# Substitutions in a minibinder against a cyanovirin-N domain protein

The target is a cyanovirin-N domain-containing protein from Magnaporthales.

Target sequence: MLPKPTAVLPLLLCLAAAAPQPATLLRRSYTRSCDGCALSDTHYLHCYCWSAGGRRVETEIDLDWCVTNSGGELAPKANGAFSKSCSHERWDEGTTNVLVAYCGDGRGGARDSKLDLNDFVHNSNGILSCHGIAGVEGRVPGGPNCPHPHTTC

Starting binder sequence: MTAEELLAEMHEVLRDAQDMSGAEIEKHIKKFEKEAAKLGGMTSREEKTFKTWMRNLRILAAEK

Computed backbone of the complex, before any changes:
């Protein structure tokens, strides 16, 4: 009289726990650990960022995942898609982290608006991120740094 | 379908996610999980990209 051992093997959720991120420096200030950053009249931020292991990583993120236009004002927001209602994306003069765009206000007007990306864009182990959304290593297909519409990058 | 084709489709959904409801994004997520299970394997780079883009899709869906 032995009960049948119905050992249901636990469904192994191989959710690798995210490795603890190194020092808060890498989370706070992407400009401290990234260089060569470019915007090039687009909504794609491209940099070379240092990983925790000391590797310099080419990375790019679509700022439409990071920024919204709220009534003519740029603001941080996941999946905000600001480029649908803003144009003329560029750096504020003398910076490589302050986004400027000409943004419709939803009432028939428009204005230039500025947003400091360093407040919410992070270097996460060599990869640009915002709001927990990760960019790519290399270049986003269809962006200025991979401009051919059929190019895989 | 190949891993490369799957990743390209996922990237297209990521670009269009701002025009989708959370329910639409969740439907795509479920589809991509099934498609990946059918592949039999991905390279290490493809697997990293797949995991990253799935996480991005889940964040975007939750934001809706």
């Amino acid at each position: 009289m032995l009960p049948k051992p119905t050992a249901v093997l636990p469904l192994l959720l191989c959710l690798a726990a995210a490795a603890p991120q190194p020092a808060t420096l890498l989370r706070r200030s992407y400009t401290r650990s990234c260089d060569g950053c470019a915007l090039s009249d687009t909504h794609y931020l491209h940099c070379y960022c240092w990983s925790a292991g000391g590797r310099r990583v080419e990375t790019e993120i679509d700022l439409d995942w990071c920024v919204t236009n709220s009534g003519g004002e740029l603001a941080p927001k996941a999946n905000g898609a600001f480029s649908k209602s803003c144009s003329h994306e560029r750096w504020d003069e003398g910076t490589t982290n302050v986004l400027v765009a000409y943004c419709g206000d939803g009432r028939g007007g428009a204005r230039d608006s500025k947003l400091d990306l360093n407040d919410f864009v992070h270097n996460s182990n060599g990869i640009l991120s915002c709001h927990g959304i990760a960019g790519v290593e290399g270049r986003v297909p269809g962006g200025p740094n991979c401009p051919h519409p059929h190019t895989t990058c | 379908m190949t891993a490369e084709e799957l990743l390209a489709e996922m990237h297209e959904v990521l670009r269009d996610a701002q025009d989708m409801s959370g329910a639409e994004i969740e439907k795509h997520i479920k589809k991509f999980e099934k498609e990946a299970a059918k592949l039999g394997g991905m390279t290490s780079r493809e697997e990293k990209t797949f995991k990253t883009w799935m996480r991005n899709l889940r964040i975007l869906a939750a934001e809706k």

All structures and binding effects here are computational predictions, and none comes from an experiment.

## 1. I59Y + E63D

The first mutant changes two residues in helix 3 of the binder, putting an aromatic ring at position 59 and shortening the acidic side chain at 63. The starting design, our baseline for now, has no reliable placement on the target, so neither old residue has a known partner.

The pair is predicted to be roughly neutral and is not kept. The mutant is also left without a dependable binding mode, so there are no contacts to interpret.

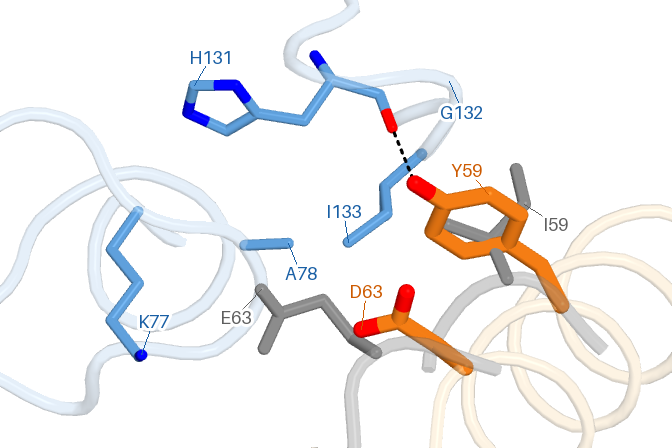
Close-up of I59Y + E63D with target K77, A78, H131, G132 and I133, showing old side chains in gray, new ones in orange and target residues in blue. These views use one predicted model apiece and draw its polar contacts as dashes; the text goes by what most predictions agree on, which may be fewer bonds.

## 2. I59V

Binder I59, with no established contacts, now loses one carbon while remaining branched and hydrophobic.

Predicted affinity stays about level, and the baseline stands. V59 only grazes target H131, G132 and I133. With neither a larger nor a smaller residue making a clear difference, side-chain size here does not seem to be what limits the starting design.

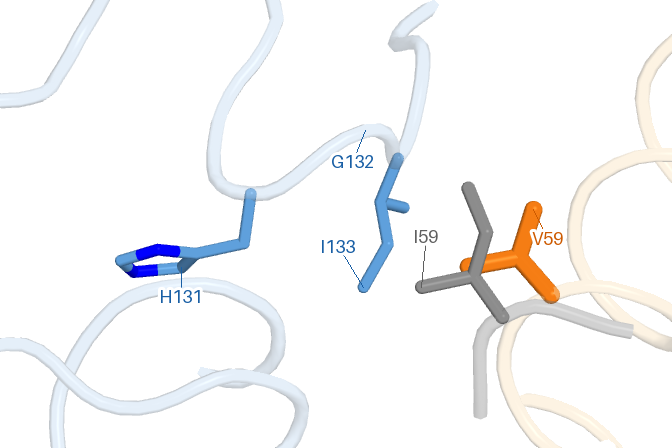
Close-up of I59V with target H131, G132 and I133.

## 3. L60E

This substitution puts a negative charge in place of a leucine in binder helix 3. The partners of L60 are undefined while the baseline remains unplaced.

L60E is predicted to impair binding and is discarded. The mutant has no trustworthy position either, so contacts cannot explain the result. One possibility is that this site needs a nonpolar residue, since shielding a carboxylate from water is costly.

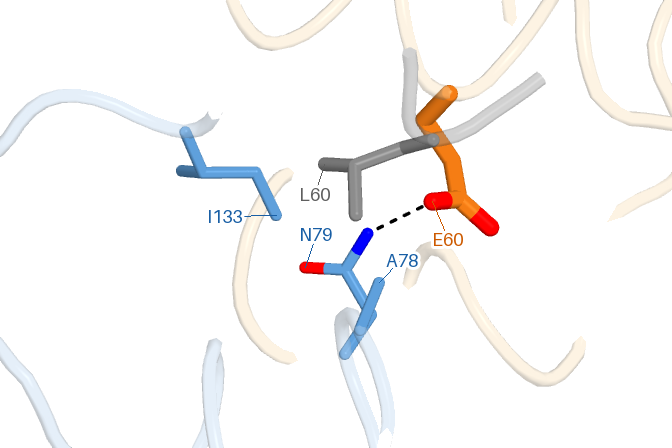
Close-up of L60E with target A78, N79 and I133.

## 4. Q18G

Binder Q18 lies in helix 1 and has no assignable target contact. Glycine removes its side chain and loosens the backbone.

The substitution is predicted to be about neutral, so glutamine stays. G18 brushes target N79, apparently too lightly to matter.

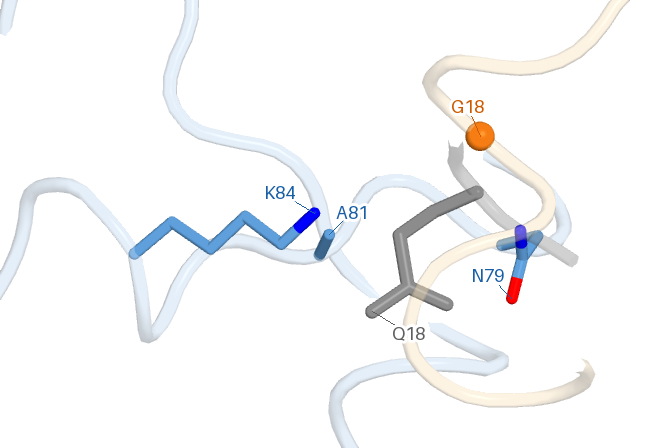
Close-up of Q18G with target N79, A81 and K84.

## 5. Q18P

The same glutamine, still without a defined partner, is replaced by proline, whose ring restricts the backbone.

Predicted affinity rises sharply, and Q18P becomes the baseline. The binder now has a defined position, with P18 resting against target D64, W65 and A81. Because glycine made little difference, simply removing glutamine is unlikely to be the cause. Proline probably supplies a compact nonpolar surface beside the tryptophan, and it may also fix the local shape of the binder. Although proline often disrupts helices, this position accommodates it in the model.

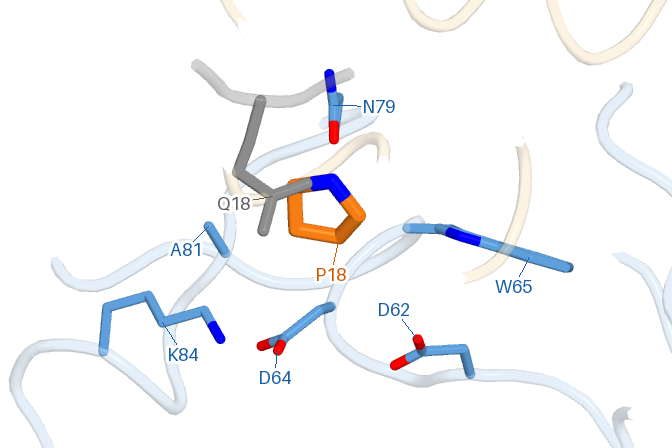
Close-up of Q18P with target D62, D64, W65, N79, A81 and K84.

## 6. E63Q

In the new baseline, E63 near the binder's C-terminus lies against target A78. Glutamine keeps its size but removes its charge.

E63Q is predicted to destabilize the complex and is dropped. Q63 holds no lasting contact, and the binder shifts. Binder P18 leaves target D64 and W65 for N79, and binder R15 loses target G142, while binder E4 and H11 reach target H150 and V140, respectively. The penalty may come from this rearrangement, though the contacts do not show why losing the charge would cause it.

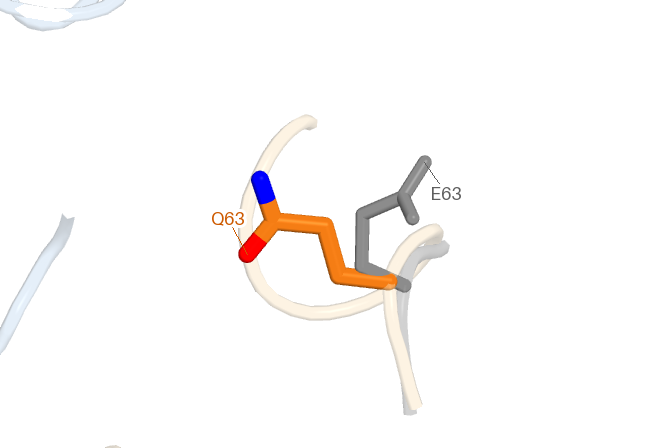
Close-up of E63Q with the old binder laid onto the new pose and no target residue near enough to draw.

## 7. N56D + L60M

Both positions lie in binder helix 3. N56 touches target I133 and forms a hydrogen bond with the backbone of A134. L60 nestles against target W65, N79 and I133, and its backbone hydrogen-bonds to N79.

Together the substitutions are predicted to be strongly deleterious, and neither is retained. The mutant can no longer be placed reliably. Aspartate lacks the hydrogen-bond donor of asparagine's amide, and flexible methionine may fit less snugly than leucine, but this mutant cannot separate the two effects.

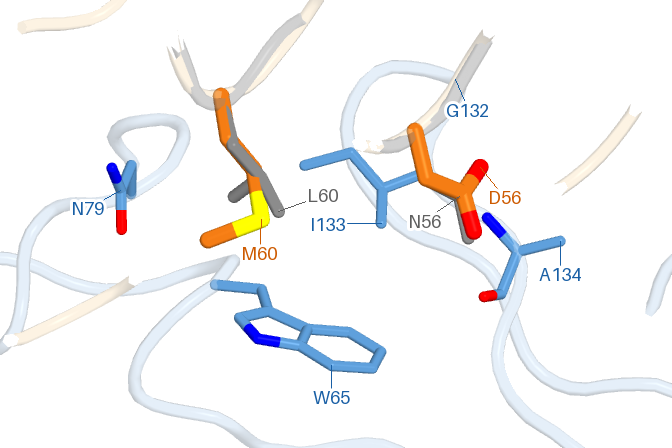
Close-up of N56D + L60M, laid onto the earlier design's pose, with target W65, N79, G132, I133 and A134.

## 8. R55P + L60V

Binder R55 hydrogen-bonds to the backbone of target G132, in the loop that also meets binder N56 and L60. It becomes proline, while L60, which also touches target W65 and N79, shrinks to valine.

Predicted affinity falls steeply, so the baseline is unchanged. The defined binding mode again disappears. Proline cannot donate arginine's hydrogen bond and may kink helix 3, while valine may be too short to reach leucine's partners. Either or both could be responsible.

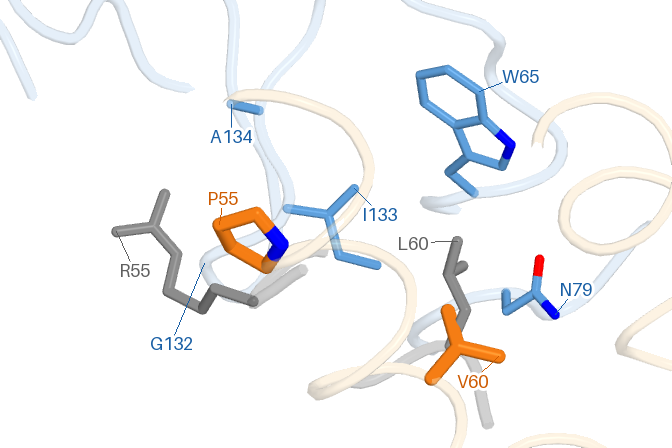
Close-up of R55P + L60V with target W65, N79, G132, I133 and A134.

## 9. R15A

R15, in binder helix 1, leans on target G142. Alanine trims it to a methyl group.

The substitution is predicted to impair binding severely and is rejected. A15 makes no persistent contact with the target. The effect is larger than the lost glycine contact readily explains. Arginine's long reach, or its attraction to acidic target residues, may contribute.

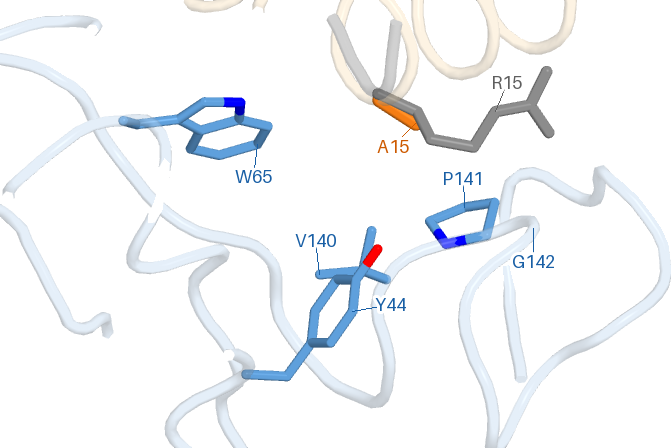
Close-up of R15A with target Y44, W65, V140, P141 and G142.

## 10. L60Y

Binder L60, lodged against target W65, N79 and I133, is now changed on its own to a bulkier aromatic residue.

L60Y is predicted to destabilize the complex greatly, and leucine stays. No convincing placement remains. Every mutant that replaces L60 has fared worse, suggesting a preference for leucine's particular shape and nonpolar character. Only glutamate and tyrosine were tested alone, however.

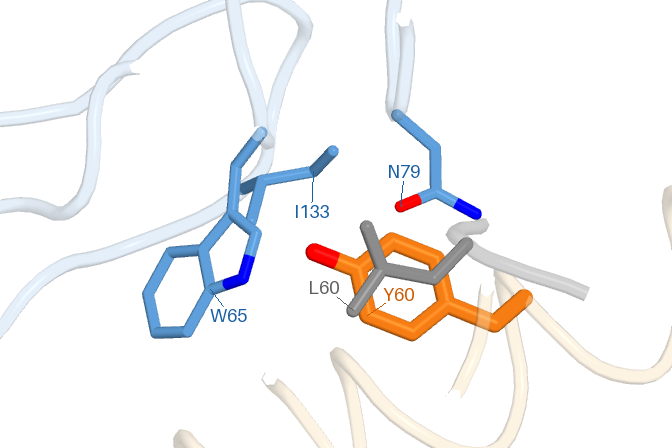
Close-up of L60Y with target W65, N79 and I133.

## 11. R55L

This mutant alters only binder R55, the hydrogen-bond partner of the target G132 backbone. Leucine suits a helix but is uncharged.

The change is predicted to be highly deleterious and is not adopted. The binder's position becomes uncertain here too. Since a helix-friendly residue also fares badly, a kink is not needed to explain the earlier proline mutant. Both replacements remove a long, positively charged hydrogen-bond donor, which is probably what this position needs.

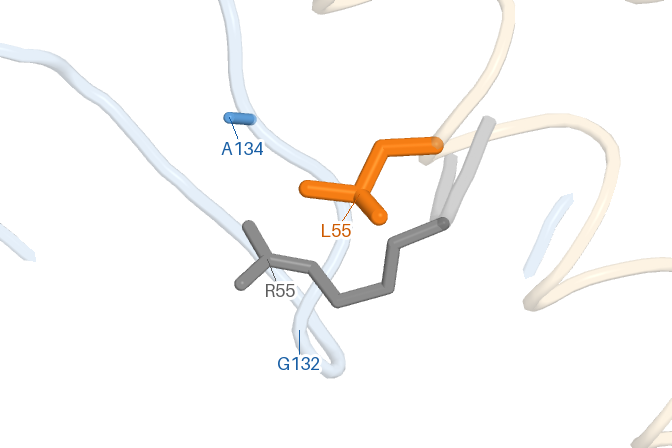
Close-up of R55L with target G132 and A134.

## 12. E4A + W53Y

Neither E4 in binder helix 1 nor W53 in helix 3 has a consistent target contact. The first loses its charge and the second becomes a smaller aromatic residue.

The pair is predicted to improve binding, and both substitutions join Q18P in the baseline. Y53 settles against target W65, V136 and P141, while A4 skims target P141, P149, H150 and T151.

The binder also shifts. Its L7 gains target P141, and its H11 leaves P141 to touch target Y44 and hydrogen-bond to D62. Binder R15 loses target G142, and binder L14 loses a backbone hydrogen bond to target W65. Tyrosine may fit this nonpolar patch better than tryptophan, and alanine may let helix 1 approach more closely, but neither can be credited alone.

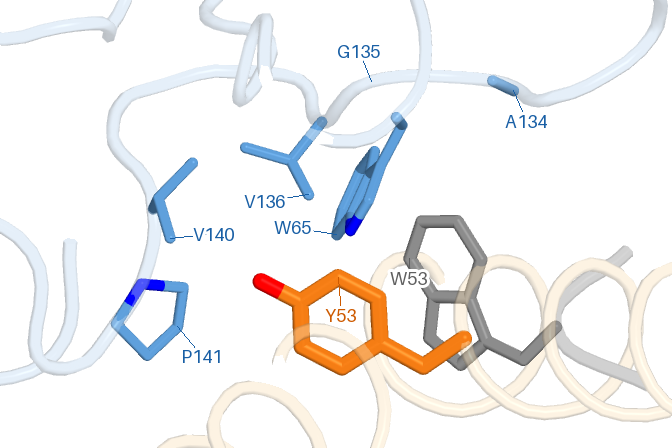
Close-up of W53Y with target W65, A134, G135, V136, V140 and P141.

## 13. L14I

L14, in binder helix 1, sits against target W65. Isoleucine has the same atoms but branches closer to the backbone.

L14I is predicted to stabilize the complex and is carried forward. I14 keeps the W65 contact and adds a backbone hydrogen bond to target N79. Binder H11 now presses against target D62 and leaves Y44, while binder D19 loses a salt bridge to target K84. The new hydrogen bond uses the main chain, so the altered branching probably helps indirectly, by adjusting how the helix sits.

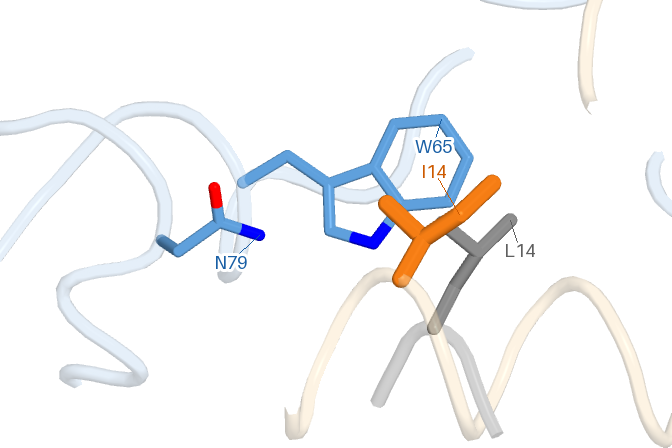
Close-up of L14I with target W65 and N79.

## 14. E63M

In the current baseline, binder E63 no longer has a stable target partner. Methionine offers an uncharged side chain of similar length.

The substitution is predicted to be essentially neutral and is not kept. M63 touches target A78, binder D19 regains its salt bridge to target K84, and binder L60 regains target I133. Added contacts therefore need not raise predicted affinity. The contrast with E63Q, tested on an earlier baseline, also argues against a general need for charge here.

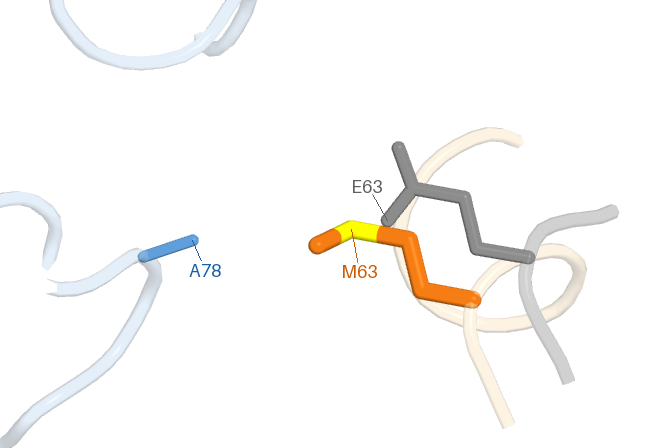
Close-up of E63M with target A78.

## 15. H11Y + R45L

H11, in binder helix 1, hydrogen-bonds to target D62 and lies against D62, W65 and V140. R45, in binder helix 3, touches target E137 and C153, forming a salt bridge with the former and a hydrogen bond with the backbone of the latter.

Predicted affinity falls dramatically, and both substitutions are discarded. The model no longer settles on a binding mode. Tyrosine may be too long for histidine's site, and leucine can make neither of arginine's polar interactions. Their separate costs are unknown.

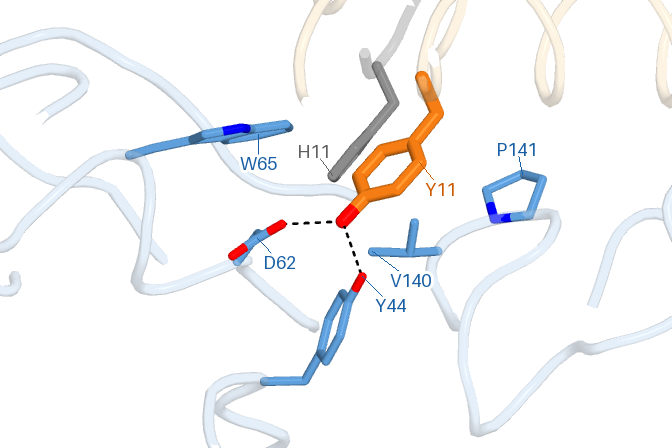
Close-up of H11Y with target Y44, D62, W65, V140 and P141.

## 16. M54L

M54, in binder helix 3, makes no sustained contact with the target. Leucine is a conservative, hydrophobic replacement.

Predicted affinity hardly moves, and methionine is retained. L54 does not engage the target either, which probably explains the tolerance.

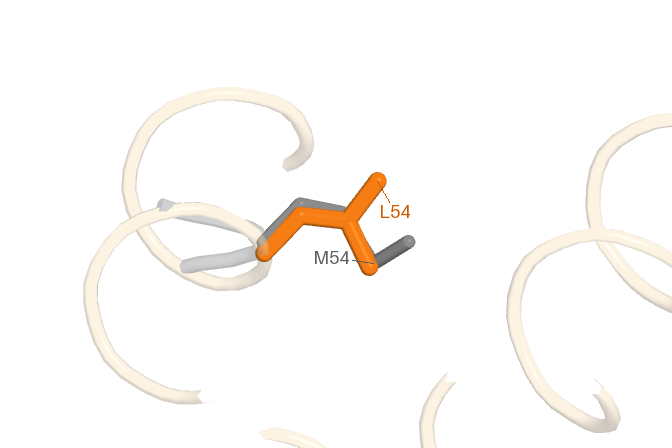
Close-up of M54L, with no target residue near enough to draw.

## The final design and what the target favors

The best design is mutant 13, which carries E4A + L14I + Q18P + W53Y. It is predicted to bind far better than the starting design, and its interface is modelled with confidence.

Final binder sequence: MTAAELLAEMHEVIRDAPDMSGAEIEKHIKKFEKEAAKLGGMTSREEKTFKTYMRNLRILAAEK

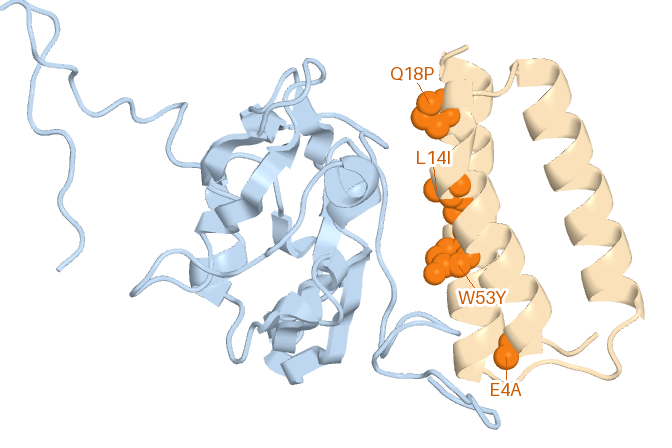
The whole final complex, with the target in pale blue, the binder in pale orange and the side chains that differ from the start as orange spheres.

The predictions favor a binder that surrounds target W65 and the nearby nonpolar loop residues with closely fitting side chains. Binder H11, I14 and Y53 all meet W65, with H11 also reaching V140 and Y53 reaching V136. Binder L7 and T49 cover target P141, T52 meets A134, and the small A4 lies against P149. Proline at binder position 18, which ends up against target N79, gives the largest predicted gain.

Around this patch, the models favor hydrogen-bond donors and positive charges. Target D62 takes a hydrogen bond from binder H11 and a salt bridge from R15. Target E137 pairs with binder R45 and K48, and binder N56 hydrogen-bonds to the backbone of target A134. Binder R55 and L60 also appear worth keeping, although the evidence comes from earlier baselines and neither is among the final design's steady contacts.

The predictions argue against truncating binder R15, making position 55 nonpolar, or putting an acidic or bulky aromatic residue at 60. They also disfavor N56D + L60M and H11Y + R45L, tested only as pairs. Binder positions 54, 59 and 63 offered no predicted gain with the residues tried.